# Side-chain substitutions in a minibinder against a Tepidimonas phage tail assembly chaperone

The site on this target, a phage tail assembly chaperone protein (E, or 41 or 14) from Tepidimonas, poses a problem of mixed chemistry. Its largely helical surface sets aromatic and aliphatic side chains beside both acidic and basic ones, so a binder has to cover nonpolar groups while accommodating charges of either sign.

Target sequence: MDQQPATMAPQTVRVQLSSPIEINGAKVGYITMREPVWDDIIAARRNRTADEAERDVLLFASLTETPPEVIRRLPLRDVKRLQKAFDELSGEDFLP

Starting 72-residue minibinder: SRSFREAQLAILYRQGIPGLTFESLEAMKAYFAEKLREQGVKTEELGEEELDAKILDAVVEDYLRRKREAAQ

The binder meets the target mainly through helices 1 and 3. Each mutant is built on and compared with the template, the best design up to that point, and its substitutions are kept only where stated. All structures are modelled, and every effect on binding reflects a computed interface score rather than an experiment.

## 1. Q8Y

Q8Y, in binder helix 1, is inferior by the score. Glutamine rests against target L59 and F86. Tyrosine keeps both, reaches target I41 and hydrogen-bonds to target D56, but binder F4, P18 and E61 lose their packing against target D56, W38 and R48, respectively. The ring may gain its contacts at the expense of the wider fit.

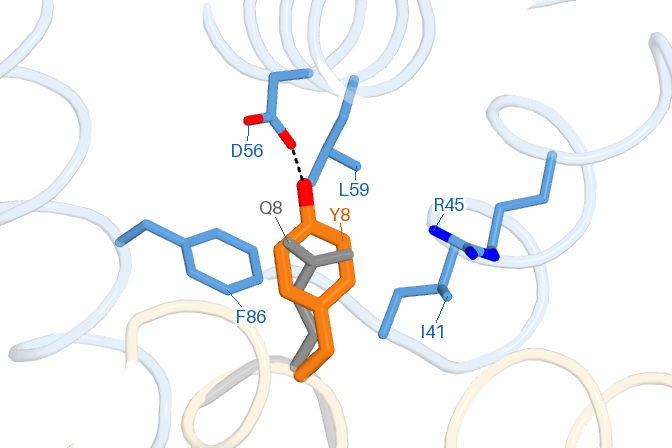
Q8Y near target I41, D56, L59 and F86, with the old side chain gray, the new one orange and target residues blue. Throughout, dashed lines are the polar contacts of just the one model drawn; some don't hold up in repeat predictions, and the text doesn't count them.

## 2. R14I

R14I, in helix 1, is predicted to be harmless. Arginine hydrogen-bonds to the backbone of target S90 and lies against target L95, whereas isoleucine makes no lasting contact. The arginine's interactions therefore seem to contribute little overall.

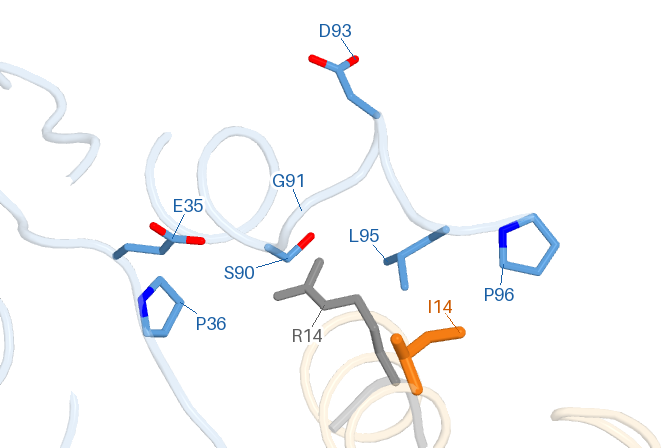
R14I with target P36, S90, D93 and L95.

## 3. A7K and Q8M

Together, A7K and Q8M come out behind in the prediction. Binder position 7 leaves target F86 for contacts with target E92 and D87, including a salt bridge to the latter. Position 8 exchanges target L59 and F86 for I41, and binder E61 no longer packs against target R48. Uncovering target F86 may cost more than the salt bridge returns, although the substitutions cannot be separated here.

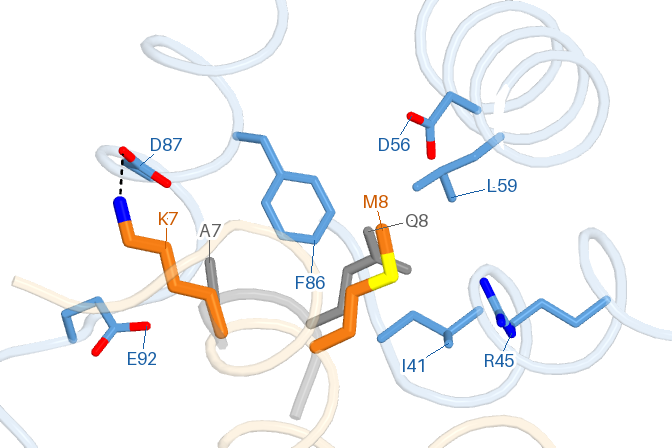
A7K and Q8M among target I41, L59, F86, D87 and E92.

## 4. A7S and L12M

The mutant carrying A7S and L12M, both in helix 1, scores about level with the template. Serine is small enough to preserve alanine's contact with target F86 and adds a hydrogen bond to target D87. Methionine, like leucine, touches target W38 and I41. The new hydrogen bond may do little more than replace one to water.

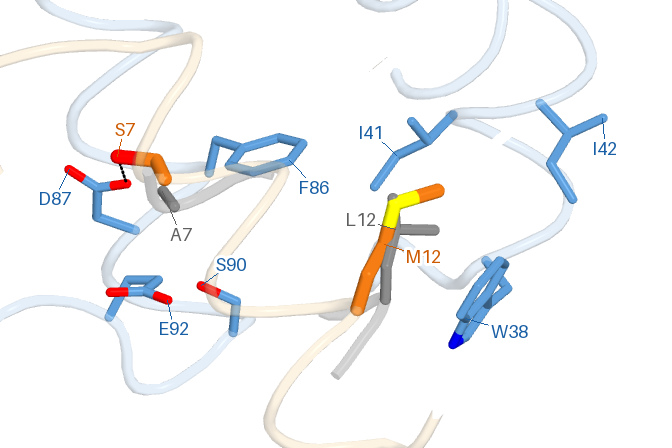
A7S and L12M with target W38, I41, F86 and D87.

## 5. S1R and Q15N

S1R with Q15N leaves the prediction essentially unchanged. The binder's first residue has no stable target partner in either form. In helix 1, the shorter asparagine still touches target W38 but gives up glutamine's hydrogen bond to that residue's backbone and its contact with target V37. These interactions appear dispensable, though a new contact between binder F4 and target L59 could compensate.

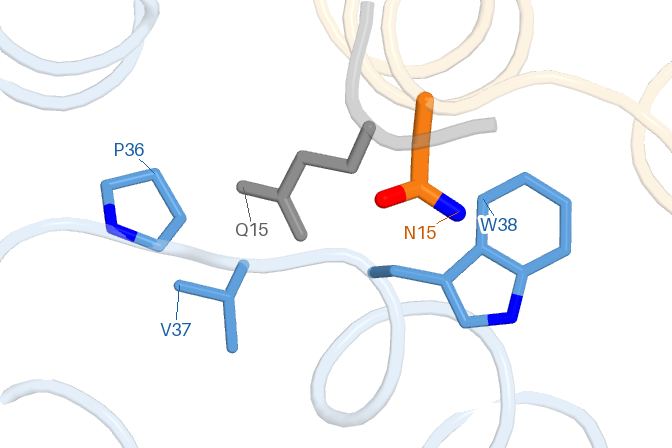
Q15N beside target P36, V37 and W38.

## 6. R5D and R14M

Combining R5D and R14M is predicted to be very harmful. Binder R5, in helix 1, forms salt bridges with target E52 and D56. Aspartate loses both and places a negative charge near E52. Methionine at binder position 14 touches target D93 in place of S90 and L95. Because R14I is tolerated, the charge reversal is the likelier cause, although it is not tested alone.

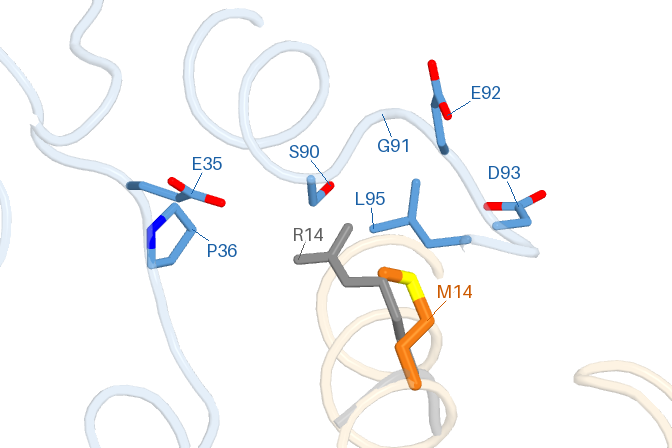
R14M near target S90, D93 and L95.

## 7. R5E and A7K

The R5E and A7K mutant is inferior to the template by the score. Glutamate also forfeits the salt bridges to target E52 and D56 and faces the like charge of E52. Lysine again pairs with target D87 while leaving target F86. Both mutants with an acid at binder position 5 fall behind, which suggests that this part of the target prefers a cation.

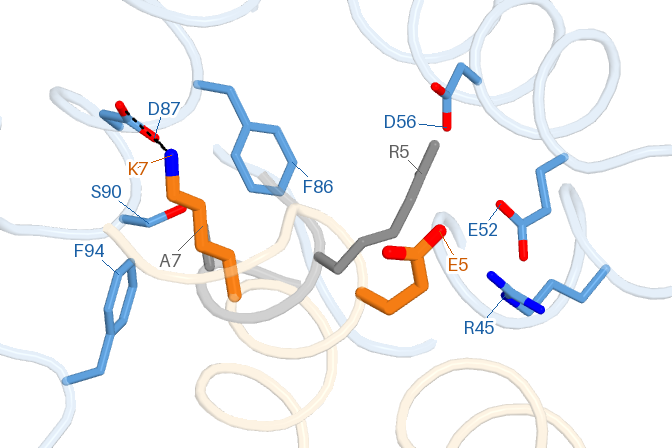
R5E and A7K with target E52, D56, F86 and D87.

## 8. Q8A

Q8A comes out far behind in the prediction. Alanine still touches target F86 but cannot reach target L59, and binder E61 loses its packing against target R48. Cutting glutamine back to a methyl group probably leaves a gap against the target's nonpolar surface.

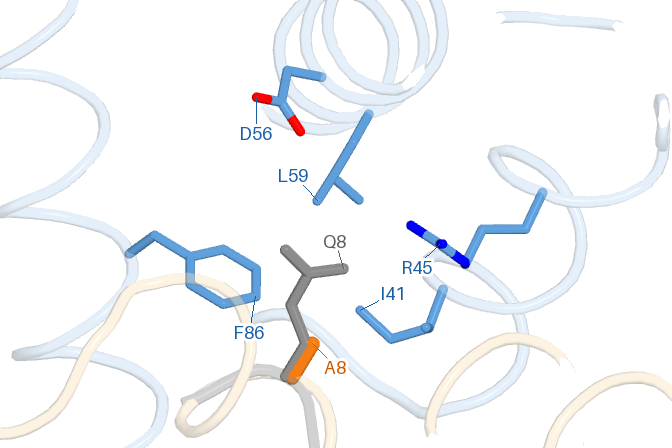
Q8A facing target I41, L59 and F86.

## 9. L12M

On its own, L12M makes no appreciable difference to the score. Methionine covers target W38 and I41 as leucine does. One flexible nonpolar side chain apparently stands in for another of similar size, in agreement with mutant 4.

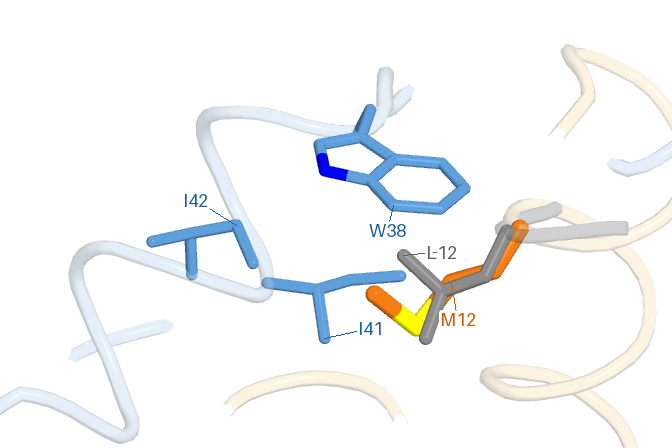
L12M against target W38, I41 and I42.

## 10. L12Y and R14M

L12Y with R14M is superior by the score, and both substitutions enter the template. Tyrosine keeps leucine's contact with target W38 but not I41. Methionine stays against target L95 without arginine's hydrogen bond to target S90.

Contacts also shift around target W38, which gains binder I11, L56 and V60 while losing binder P18 and the backbone hydrogen bond from binder Q15. Better enclosure of the large indole ring by helices 1 and 3 plausibly explains the gain, but neither substitution can be credited alone.

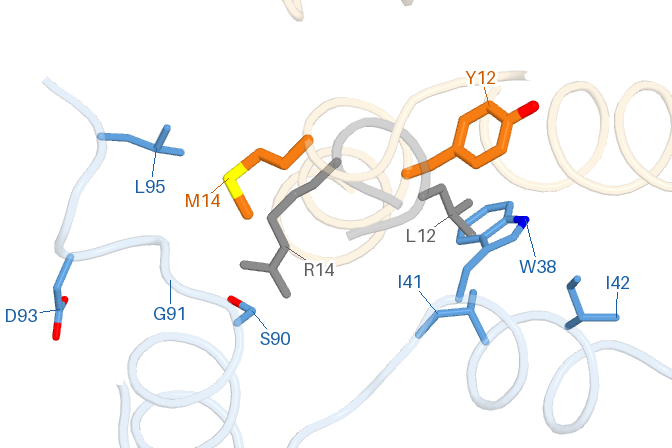
L12Y and R14M with target W38, I41, S90 and L95.

## 11. I11M and L64W

On the new template, I11M with L64W is predicted to be strongly harmful. Binder I11, in helix 1, nestles among target P36, V37, W38, F86 and S90, while binder L64, in helix 3, only grazes target I42. The mutant cannot be placed reliably on the target, so contacts do not reveal whether the loss of the branched isoleucine or the added bulk of tryptophan is responsible.

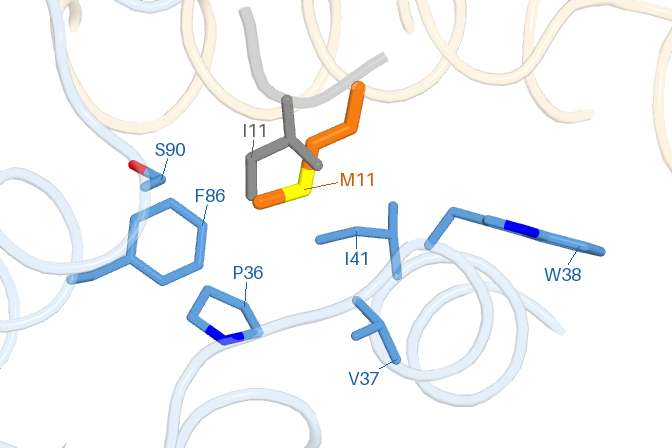
I11M among target P36, V37, W38, F86 and S90.

## 12. F4R and Y12M

F4R and Y12M together are far inferior by the score. Binder F4, in helix 1, lies against target D56, F60, Q83 and F86. Arginine forms a salt bridge to D56 and a hydrogen bond to Q83 but abandons both aromatic rings. Binder M12 touches target W38, I41 and I42, while binder I11, L56 and V59 leave W38. The polar gains apparently fail to repay the nonpolar packing lost in one or both regions.

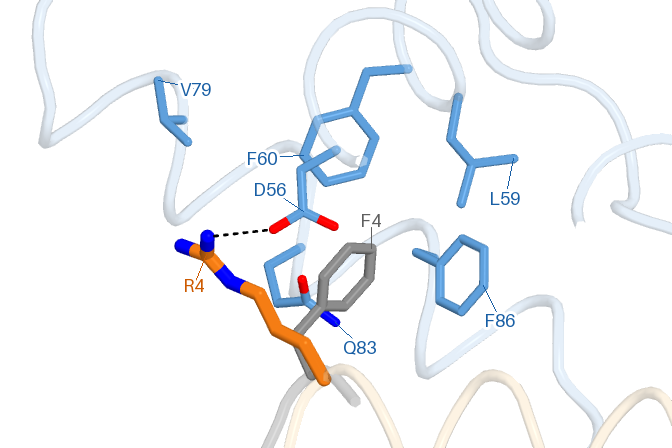
F4R with target D56, F60, Q83 and F86.

## 13. M14L and D57R

The prediction puts M14L with D57R far behind the template. Before the change, binder M14 touches target L95, and binder D57, in helix 3, forms salt bridges with target R45 and R55. The mutant has no dependable bound model. An arginine at position 57 would be expected to repel those target arginines, though a contribution from M14L is not excluded.

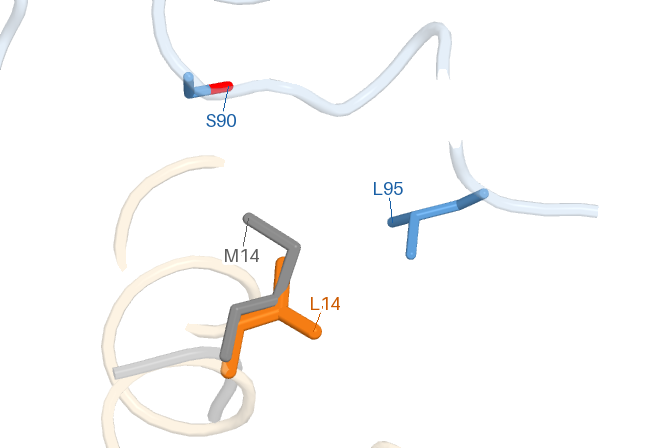
M14L near target S90 and L95, with the mutant laid onto the earlier design's pose.

## 14. R2E

R2E, in the binder's N-terminal loop, is neutral in the prediction. Arginine forms a salt bridge with target E92, which glutamate scarcely contacts. A residue so near the chain end can probably turn away from a like charge, and the original ion pair seems to be worth little.

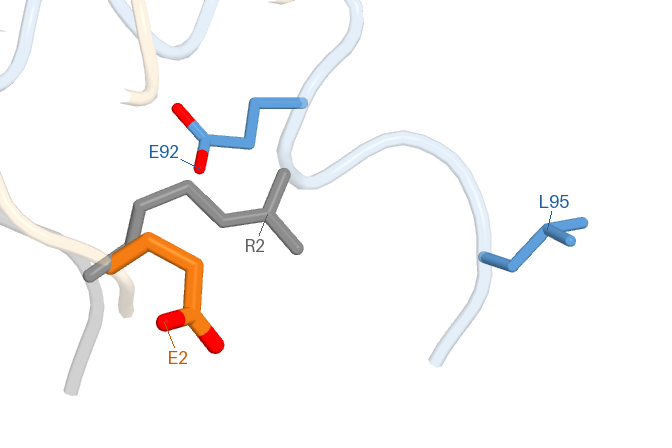
R2E beside target E92 and L95.

## 15. Q8W and I11W

Introducing Q8W and I11W makes the design markedly inferior by the score. In the template, binder Q8 fits against target I41, L59 and F86, and binder I11 sits a helical turn away, also touching F86. The mutant's placement is too uncertain to assign contacts. Two tryptophans may be more than this closely packed face can hold.

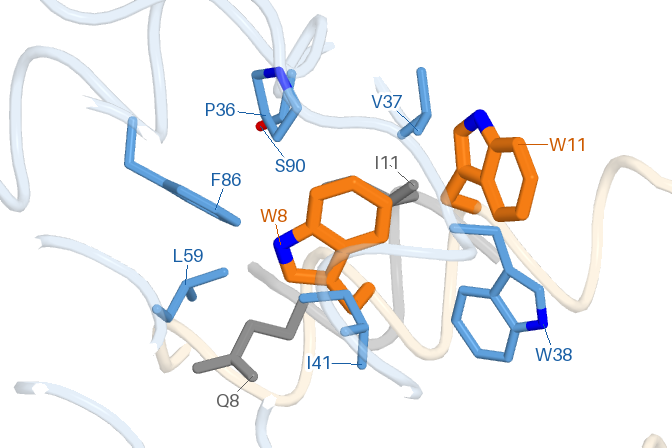
Q8W and I11W among target W38, I41, L59 and F86.

## 16. D57F

D57F alone is predicted to be severely harmful. Phenylalanine cannot reproduce the aspartate's salt bridges with target R45 and R55, and no trustworthy arrangement of the complex emerges. With mutant 13, this suggests that binder position 57 needs its negative charge, its small size or both, despite the nearby target E52.

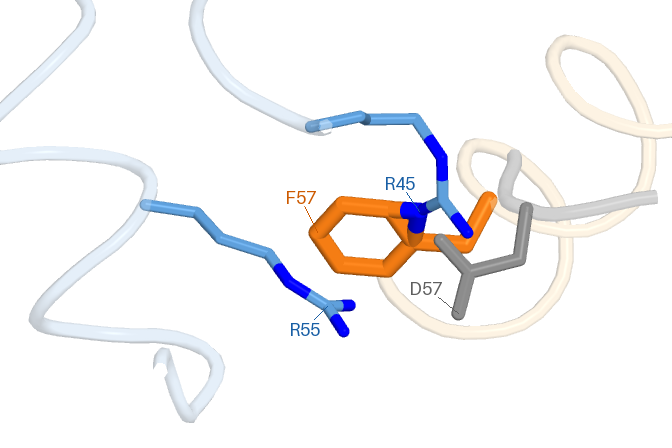
D57F with target R45 and R55.

## 17. A53E

A53E, in helix 3, roughly ties with the template in the prediction. Alanine touches target E52 and hydrogen-bonds through its backbone to target R45. Glutamate forms salt bridges with target R45 and R55 but also brings its charge close to E52. Repulsion may cancel the attraction, particularly as binder D57 already pairs with both arginines.

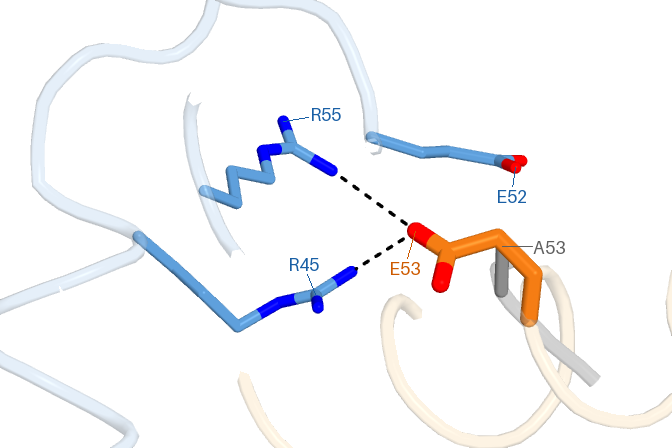
A53E among target R45, E52 and R55.

## 18. Q8N

Q8N falls far behind the template by the score. Asparagine retains the amide and the contacts with target I41 and F86 but, being one methylene shorter, loses target L59. Alanine loses the same contact and also fares very poorly, so reach appears to matter at this position and an amide alone is not enough.

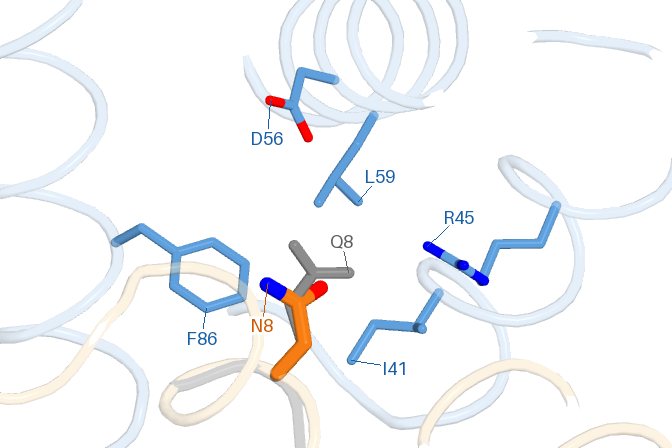
Q8N facing target I41, L59 and F86.

## 19. R2H

R2H comes out ahead in the prediction and is kept. Histidine replaces the loop's salt bridge to target E92 with a hydrogen bond to target D87, and binder M14 loses contact with target L95. Since R2E removes the same salt bridge without effect, the gain more likely comes from histidine's new interaction than from the removal of arginine.

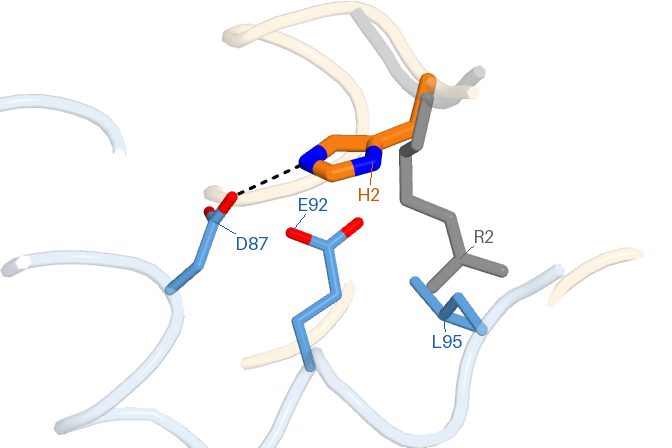
R2H with target D87, E92 and L95.

## The resulting design

The best design overall carries R2H, L12Y and R14M and is far superior to the starting binder by the score. Its interface is modelled with confidence.

Final sequence: SHSFREAQLAIYYMQGIPGLTFESLEAMKAYFAEKLREQGVKTEELGEEELDAKILDAVVEDYLRRKREAAQ

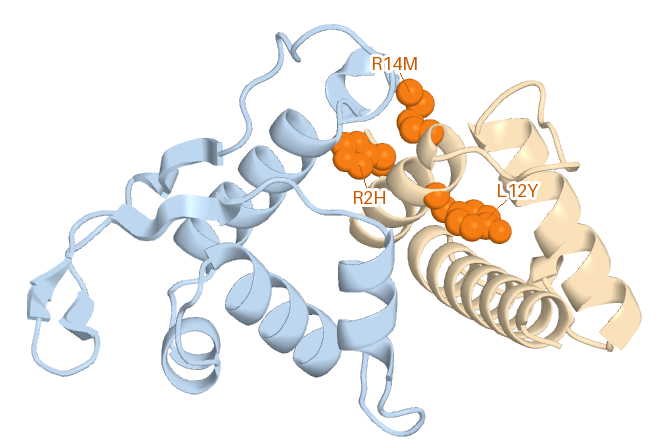
The final complex, with the target pale blue, the binder pale orange and the side chains that differ from the start as orange spheres.

## What the target wants from a binder

The predictions favor a closely fitted, largely nonpolar face on binder helix 1. In the best design, aromatic F4 meets target F60 and F86, small A7 rests on target F86, and branched I11 lies between target P36, W38 and F86, although these positions are varied only in double mutants. The evidence is more direct at binder position 8, where glutamine appears long enough to reach target L59 without the bulk of a ring.

Target W38 seems best enclosed from both helices, by binder I11, Y12 and Q15 together with L56, V59, V60 and Y63. The predicted benefit of binder Y12 is seen only alongside M14.

Among the charged positions, the predictions favor arginine at binder position 5, opposite target E52 and D56, and aspartate at position 57, opposite target R45 and R55. At the edge of the site they favor histidine at binder position 2, hydrogen-bonded to target D87.

The predictions argue against reversing the charge at binder position 5 or 57, shortening or enlarging Q8, crowding I11's site and trading F4's aromatic packing for polar contacts. Extra salt bridges are no guarantee of improvement, since none of the mutants that add one at binder position 4, 7 or 53 comes out ahead.